A leucine on a short helix lay at the heart of this binding site on a bacterial CENP-V/GFA domain-containing protein. The same helix carried a lysine, an arginine and several uncharged polar side chains, and a neighbouring strand and loops completed the surface.

The target sequence was: MSVTTAPFACTYDDGTTGALTEGLEGLNGKRVTQCALSRICGSCGRPLGRPIAFVGSGAEVARNAFHFPPLHLACAEQVVQQVATWQLVTTAGFEFVRPAKQDIDRRPTFEPNSLL

The binder was a nanobody that began as: QVQLQESGGGLVQAGGSLRLSCAASGTLSNVLLEGWYRQAPGKEREFVATIFEDGDTLYADSVKGRFTISRDNAKNTVYLQMNSLKPEDTAVYYCAVHLLRGADSNEIPAYWGQGTQVTVSS

A model of the two together, with the target as the first chain:
């Protein structure tokens, strides 16, 4: 694949895209929520299958809590290359976790619960 | 506690239009989002269109520009206007509402309609 398009979760309805960086400031929070509730891939926007993949920093892997929404494995292999420090994990399932009212990070996370 | 009823499905030729309605009965409180999903034979149910509590909308790429979701809060009804229909749009269409359960709960329960068939002939 010689052309990389912005992930579904990083696109906005006005045609702009958010940057895919370690801080994940480019994530479209509403699209992240849609991925969680509809079980669609955060990259291609199509229904998830098995296995499910997550990508994130070493800190996210260690905490078992990811901001980037779930992905097809093939999509995750492309997305993980966009940030040099990111790692990829696979899972059979996940939990979608909303932030507590007092959390400084007001974004939800995904917690894989059946790592492969 | 919430019941959803879809209507407006049917048979239409490619290029045609249909308008689906999703009427809600019961108490709607703490709505996070309402939306349309579809399931074609032998395929997984997939996201089509969503309208959030604040009125923002979101569409699957396959329908963007052809489908429009809207909401009439006075009637507790969500609509899906489907234009330029293609045979690939043939599916059972479901509406759903996702609610927030309580201030400190992580649960986001969903309520689903029974579905309405849309068939697009080539």
């Amino acid at each position: 694949m010689s052309v990389t398009t912005a992930p579904f979760a990083c696109t906005y309805d006005d045609g702009t895209t958010g940057a895919l960086t370690e801080g994940l400031e480019g994530l479209n929070g509403k699209r992240v929520t849609q991925c969680a509730l509809s079980r669609i891939c955060g990259s291609c926007g199509r229904p998830l299958g098995r296995p499910i993949a997550f990508v994130g920093s070493g800190a996210e892997v260690a905490r078992n809590a990811f901001h980037f929404p779930p992905l097809h494995l093939a999509c995750a292999e492309q997305v993980v290359q966009q940030v040099a420090t990111w790692q990829l994990v696979t899972t059979a399932g996940f939990e979608f976790v909303r932030p507590a009212k007092q959390d400084i990070d007001r974004r939800p996370t995904f917690e894989p619960n059946s790592l492969l | 506690q919430v019941q959803l009823q879809e209507s407006g499905g049917g048979l239409v030729q490619a290029g045609g239009s249909l308008r689906l309605s999703c009427a809600a009965s019961g108490t709607l409180s703490n709505v996070l989002l309402e939306g349309w999903y579809r399931q074609a034979p032998g395929k997984e149910r997939e996201f089509v269109a969503t309208i959030f509590e604040d009125g923002d909308t979101l569409y699957a790429d396959s329908v963007k520009g052809r489908f429009t979701i809207s909401r009439d809060n006075a009637k507790n009804t969500v609509y899906l206007q489907m234009n330029s229909l293609k045979p690939e749009d043939t599916a059972v269409y479901y509406c759903a509402v996702h609610l927030l359960r309580g201030a400190d709960s992580n649960e986001i329960p969903a309520y689903w309609g029974q579905g309405t068939q849309v068939t697009v002939s080539s």

All structures and outcomes here were computed rather than measured, so every effect on binding is a prediction. Residues are numbered sequentially along each chain, without an antibody numbering scheme.

In the starting model, that leucine, target L37, was surrounded by binder L33 from CDR1 and H98 and I108 from CDR3. The binder's CDR2 covered target K30, R31 and Q34, while CDR3 also reached target F96, V97 and R98. Each round edited the current lead, initially this starting design, and was judged against it.

Round 1 made T50F in CDR2, which was predicted to improve binding. The threonine had touched target Q34 and hydrogen-bonded to it. Phenylalanine gave up that bond but lay against both Q34 and L37, suggesting that wider nonpolar coverage of the helix was worth more. The pose shifted, bringing binder F52 against target T33 and moving the hydrogen bond of binder Y37 from target S38 to the backbone of L37. The variant became the current lead.

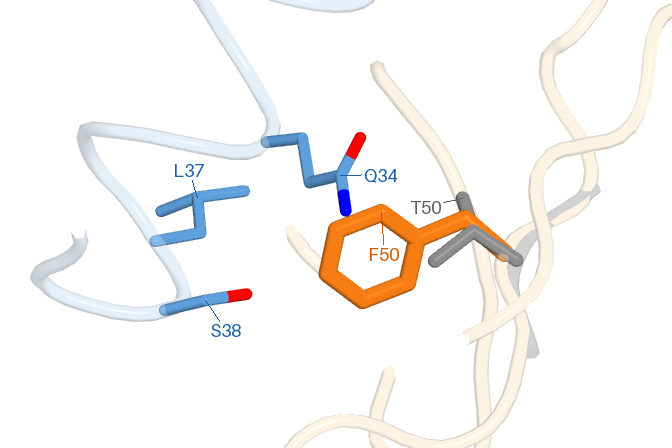
T50F beside target Q34, L37 and S38, with the old binder laid onto the new pose, the old side chain gray, the new one orange and target residues blue. These views use one predicted model apiece and draw its polar contacts as dashes; a bond that most other predictions lack is treated as absent in the text.

Round 2 tried H98Y in CDR3 and gave a poorer predicted binder. Tyrosine touched target L37 as histidine had, but binder F50 lost its contact with that leucine, and binder L99 and L100 lost backbone hydrogen bonds to target R98. These losses may have outweighed the gains, which included a salt bridge from binder K64 to target D13. The current lead stood.

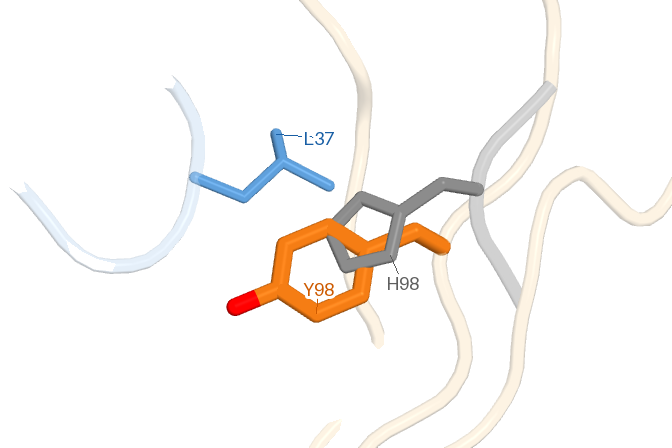
H98Y beside target L37.

In round 3, the CDR2 edit F52Y was predicted to impair binding severely. Phenylalanine had rested against target K30 and T33, whereas the variant could not be placed reliably on the target. The added hydroxyl may have lacked room or a polar partner, although there were no dependable contacts to confirm this. F52 was retained.

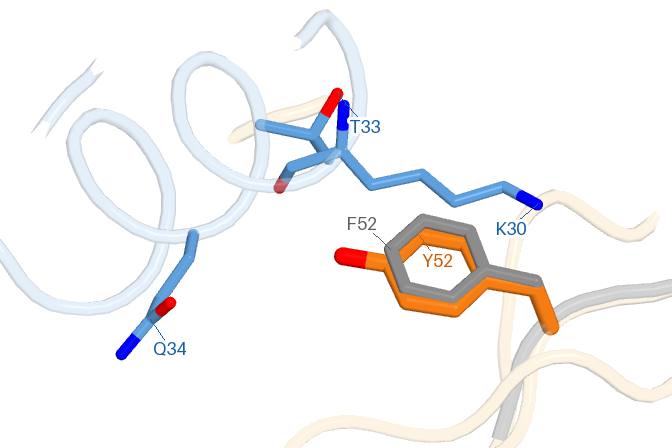
F52Y near target K30, T33 and Q34, with the variant laid onto the earlier pose.

Round 4 combined L33V+Y59F+H98Y+P109I across all three CDRs, and predicted binding was improved. Binder V33 and Y98 both met target L37, as their predecessors had. F59 gained a glancing contact with target D13 and R31, while I109 lost the proline's faint touch on target R98. In the shifted pose, binder K64 settled against target D13 and binder N106 against target V97. H98Y had been unfavorable alone, so its effect may have depended on its neighbours, or the other edits may have outweighed it. No single edit could be credited, and all four were carried forward.

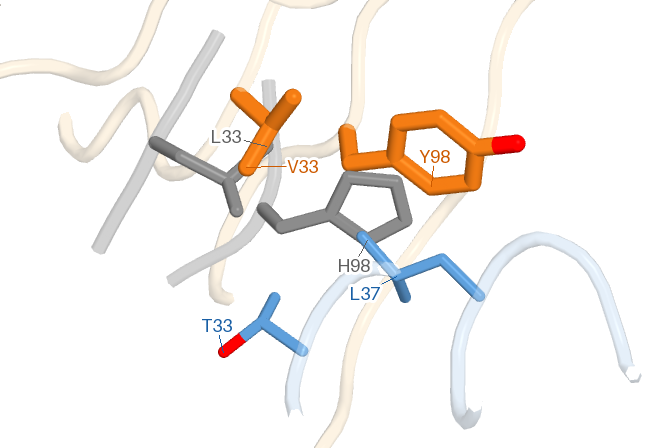
L33V+H98Y beside target T33 and L37.

With E107D in round 5, predicted binding was essentially unchanged. Neither acid made a lasting target contact from this CDR3 position, so shortening the side chain while keeping its charge probably mattered little. The edit was not adopted.

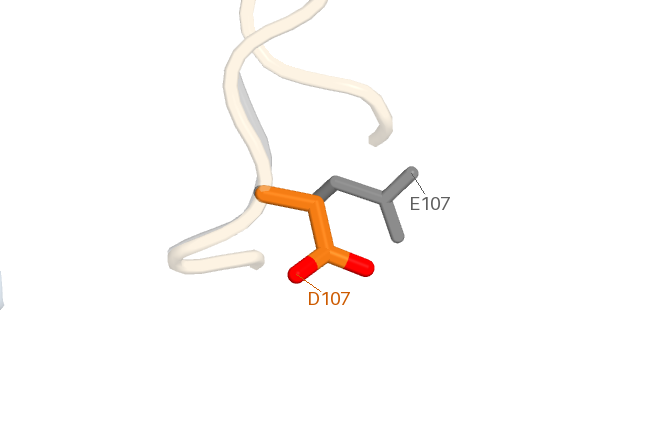
E107D, with no target residue close enough to be drawn.

Round 6 introduced D54V+D56E+F59W+Y98D, a set predicted to destabilize the complex greatly. In CDR2, D54 and D56 had formed salt bridges with target K30, but V54 only grazed that lysine and E56 only grazed target Q34. W59 made no steady contact. In CDR3, D98 left target L37 for a salt bridge with target R98, and the pose shifted. The new charge pair apparently could not repay the losses around K30 and L37, and the set was discarded.

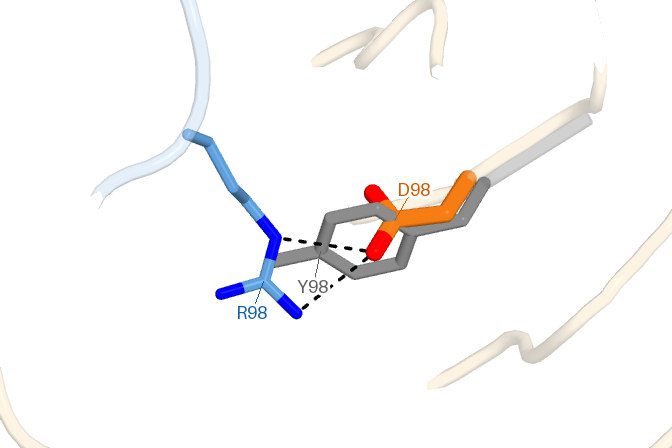
Y98D beside target R98, with the old binder laid onto the new pose.

F52G, in round 7, produced a far poorer predicted binder. Glycine removed the entire side chain that had covered target K30 and T33, and no dependable pose remained. Lost packing and a more flexible CDR2 were both plausible causes. The current lead was kept.

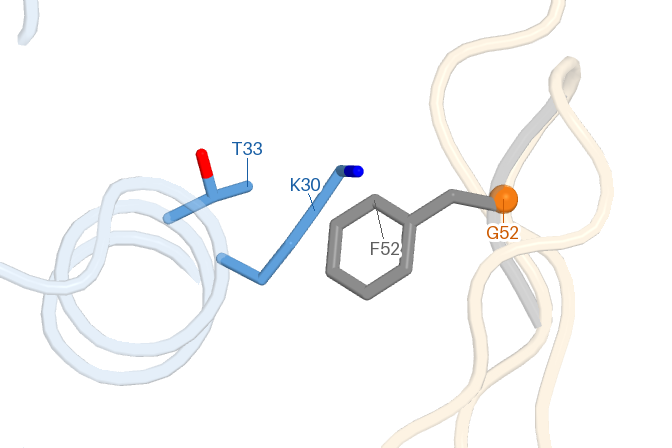
F52G near target K30 and T33, with the variant laid onto the earlier pose.

Round 8 tested L58F in CDR2, and predicted binding was sharply reduced. Leucine had nestled among target K30, R31 and Q34, whose polar tips sit on hydrocarbon stems. A flat, rigid ring may have suited that surface less well than a branched chain, but the model settled on no clear arrangement. L58 stayed.

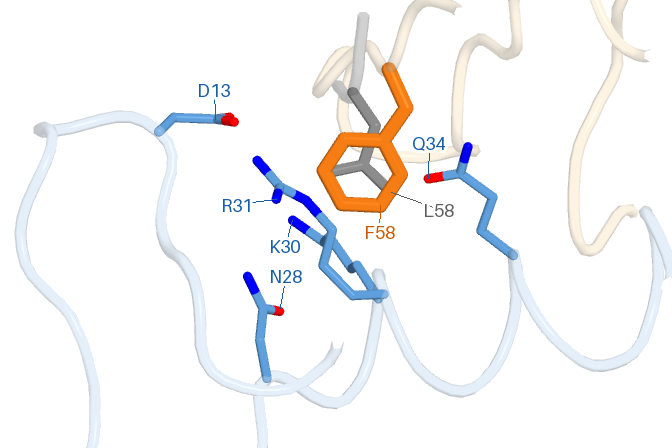
L58F with target D13, N28, K30, R31 and Q34.

In round 9, Y98K was predicted to impair binding heavily. The CDR3 tyrosine had leaned on target L37, and with lysine the binder's placement became uncertain. A positive charge would plausibly be unwelcome beside that leucine and near target R98. The edit was dropped.

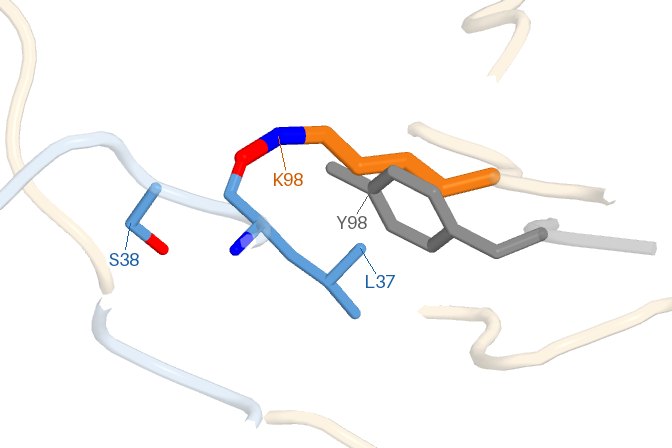
Y98K with target L37 and S38.

Round 10 made L58D+F59M+Y98R+I108V and yielded a much poorer predicted binder. Charges replaced binder L58, which had lain on the target helix, and Y98, which had met target L37. The set also shortened I108, formerly against target L37 and F96, and replaced the lightly engaged F59. No reliable pose emerged, so the harm could not be apportioned, and none of the edits was kept.

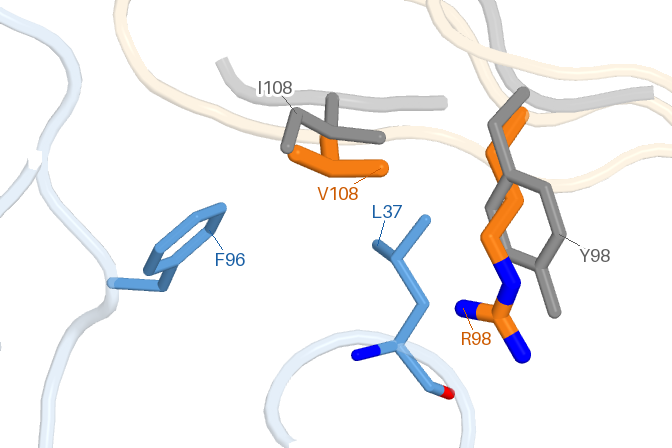
I108V+Y98R near target L37 and F96, with the variant laid onto the earlier pose.

The edit in round 11, L58R, was predicted to destabilize the complex strongly. It put a positive side chain where leucine had touched target K30 and R31. Repulsion was a reasonable explanation, though the variant had no trustworthy pose in which to check it. The current lead remained.

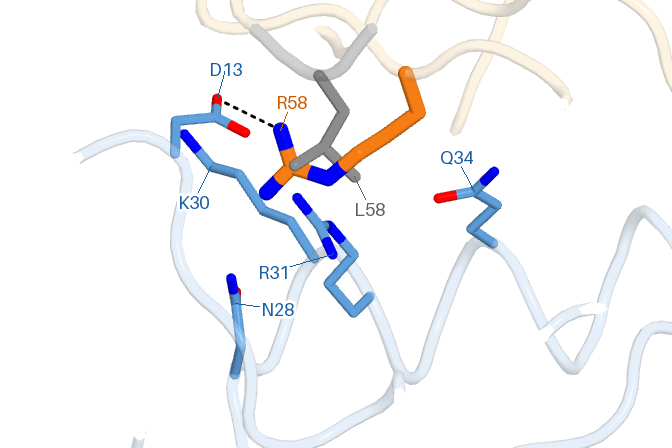
L58R with target D13, N28, K30, R31 and Q34.

Round 12 brought D104Q to CDR3, and predicted binding was reduced. Aspartate had only brushed target K101, and glutamine made no stable contact. Such a small change in contacts did not explain the result, although a longer-range attraction to the lysine may have been lost. D104 was retained.

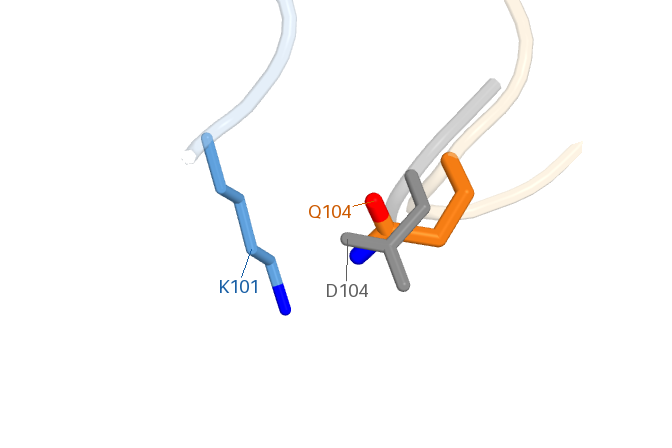
D104Q near target K101.

Round 13 joined L32Q+F52W+D54W+L58W, which together were predicted to impair binding. In CDR1, Q32 skimmed target R98 as leucine had. In CDR2, W52 still covered target K30 and T33, while W58 kept the leucine's contacts, reached target D13 and hydrogen-bonded to target Q34. Large rings could therefore be accommodated in this combination. However, W54 made no steady contact, the salt bridges from positions 54 and 56 to target K30 disappeared, and binder N106 lost its bond to the backbone of target R98. Those losses may have outweighed the added packing and a new salt bridge from binder D61 to target R31. The set was rejected.

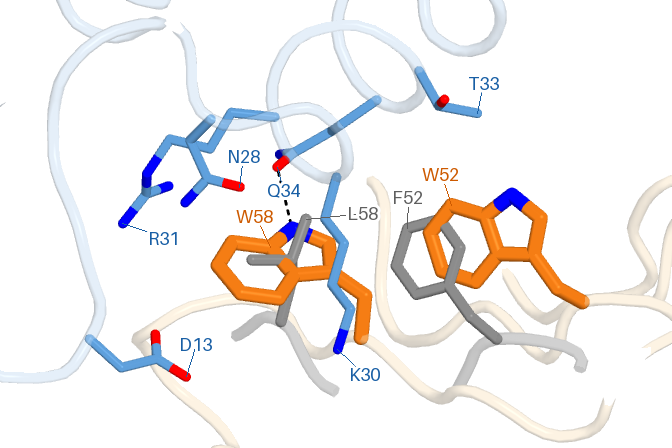
L58W+F52W with target D13, N28, K30, R31, T33 and Q34.

After V33I+F50D+D56G+Y98F in round 14, predicted binding was greatly reduced. Binder V33, F50 and Y98 had all touched target L37, and D56 had paired with target K30. The variant found no convincing pose. Placing an acid against the leucine and removing one from the lysine were both chemically unpromising, but neither change was isolated. The current lead was unchanged.

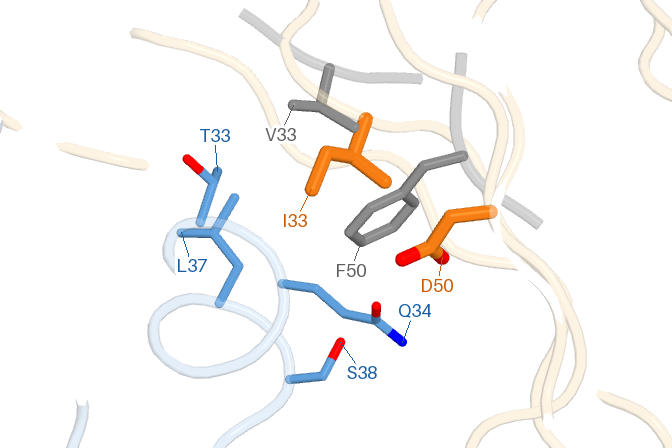
F50D+V33I with target T33, Q34, L37 and S38.

Round 15 made L100Y in CDR3 and gave a better predicted binder. Both side chains lay against target R98, but an aromatic ring can interact favorably with arginine's flat, charged end, which may explain the gain. Elsewhere, binder L32 came onto target T33 and L37, and the backbone of binder F59 bonded to target R31. Binder V33 lost contact with target L37, as did binder I108 with target F96. This variant became the current lead.

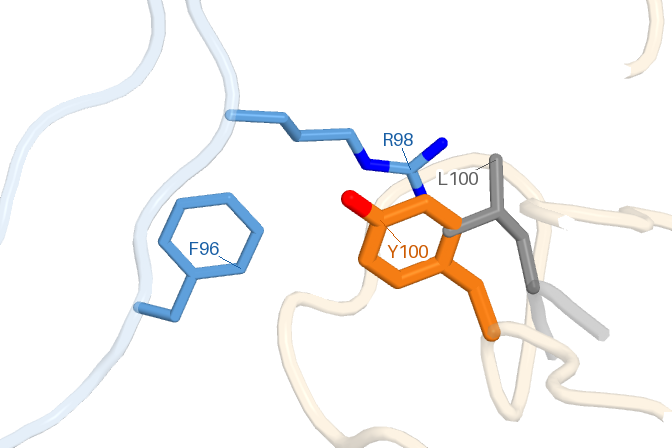
L100Y beside target F96 and R98.

In round 16, F52L was predicted to destabilize the complex. Leucine kept the position nonpolar but scarcely reached target K30 and no longer met T33. Binder D54 also lost its salt bridge to K30, suggesting that the ring had helped hold the lysine near its acidic partner. The edit was set aside.

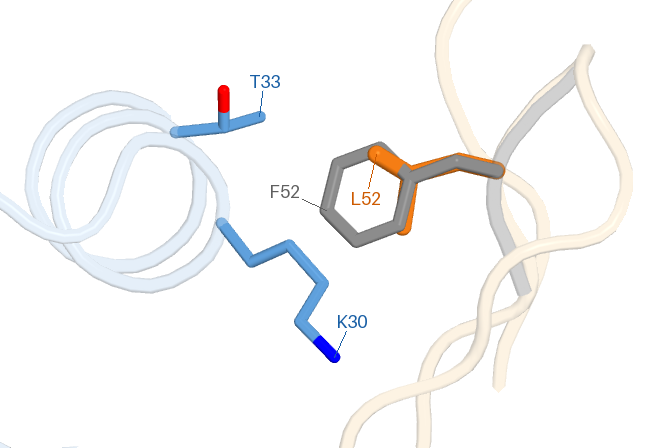
F52L with target K30 and T33.

Round 17 tried F52S, and the result was a far poorer predicted binder. Serine made no sustained contact where the ring had covered target K30 and T33, and binder D54 and D56 both lost their salt bridges to K30. A new backbone bond from binder T57 to that lysine apparently did little to compensate. F52 stayed.

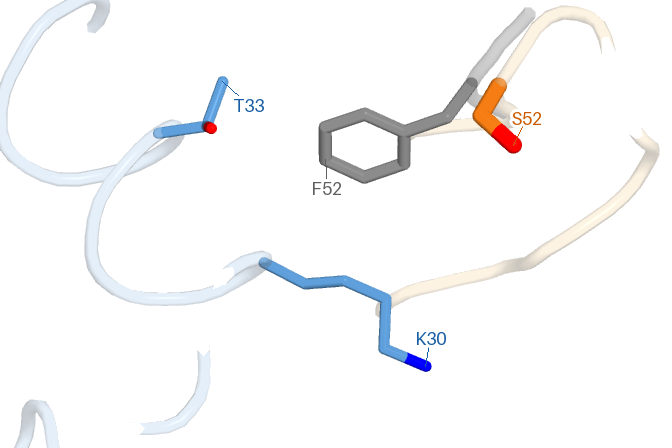
F52S with target K30 and T33.

With F52D in round 18, predicted binding was reduced. An acid might have paired with target K30, yet D52 formed no steady contact, and the salt bridges from binder D54 and D56 were again lost. This fitted a role for the ring in organizing the site, although the contacts did not show why aspartate cost less than serine. The edit was not kept.

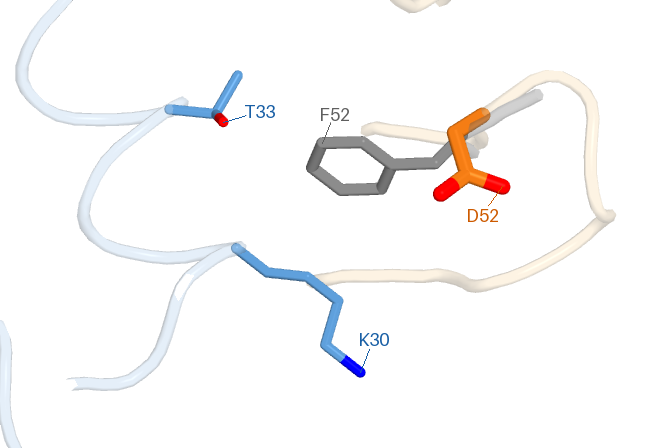
F52D with target K30 and T33.

Round 19 tested L58M, which was predicted to impair binding. Methionine touched target K30, R31 and Q34 just as leucine had. However, binder F59 lost its backbone bonds to target D13 and R31, and binder L32 left target T33, while binder K64 gained a salt bridge to D13. The unbranched chain may have seated CDR2 a little differently, and leucine was retained.

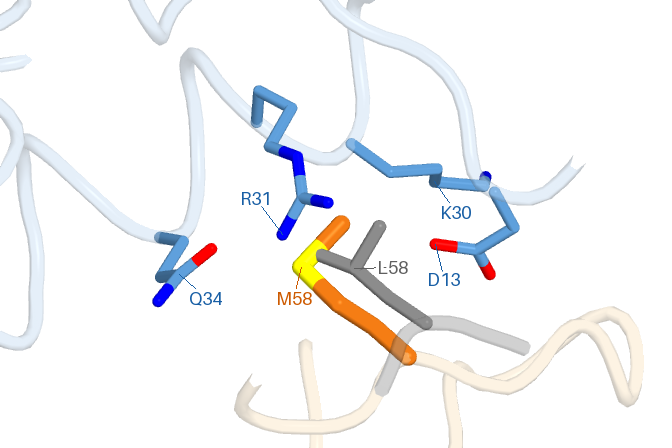
L58M with target D13, K30, R31 and Q34.

The best design overall was the lead from round 15, carrying L33V+T50F+Y59F+H98Y+L100Y+P109I. It was a far better predicted binder than the starting nanobody, and its interface was modelled with confidence.

Its sequence was: QVQLQESGGGLVQAGGSLRLSCAASGTLSNVLVEGWYRQAPGKEREFVAFIFEDGDTLFADSVKGRFTISRDNAKNTVYLQMNSLKPEDTAVYYCAVYLYRGADSNEIIAYWGQGTQVTVSS

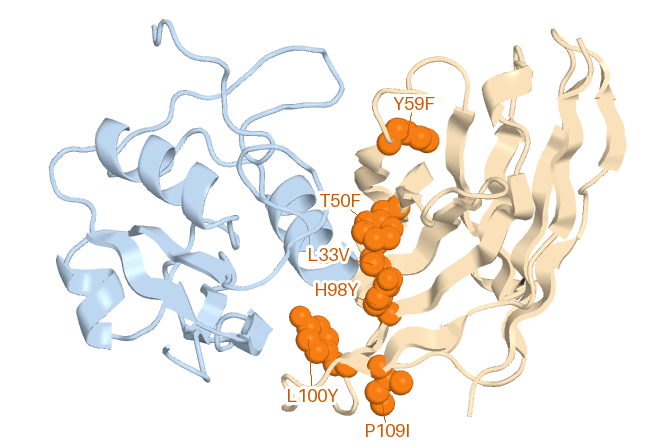
The whole final complex, with the target pale blue, the binder pale orange and the side chains that differ from the start shown as orange spheres.

Against this target, the predictions favored a binder that covered the helix with nonpolar side chains and met its positive charges with acids. Target L37 was best served by a hydrophobic surround of binder L32, F50, Y98 and I108. Of these, F50 proved favorable as a single edit, whereas Y98 entered only in combination. At target K30, the preferred arrangement was phenylalanine at binder position 52 and leucine at 58, with D54 and D56 supplying salt bridges. Target R98 favored tyrosine over leucine at binder position 100, alongside hydrogen bonds from the CDR3 backbone. The binder framework completed the interface, with Y37 at target S38, F47 at target Q34 and D61 at target R31.

The predictions argued against replacing binder F52 or L58, even with close chemical relatives, and against neutralizing D104. Variants that put a charge at binder position 50, 58 or 98, or lost the salt bridges to target K30, also fared poorly, although several carried other edits as well.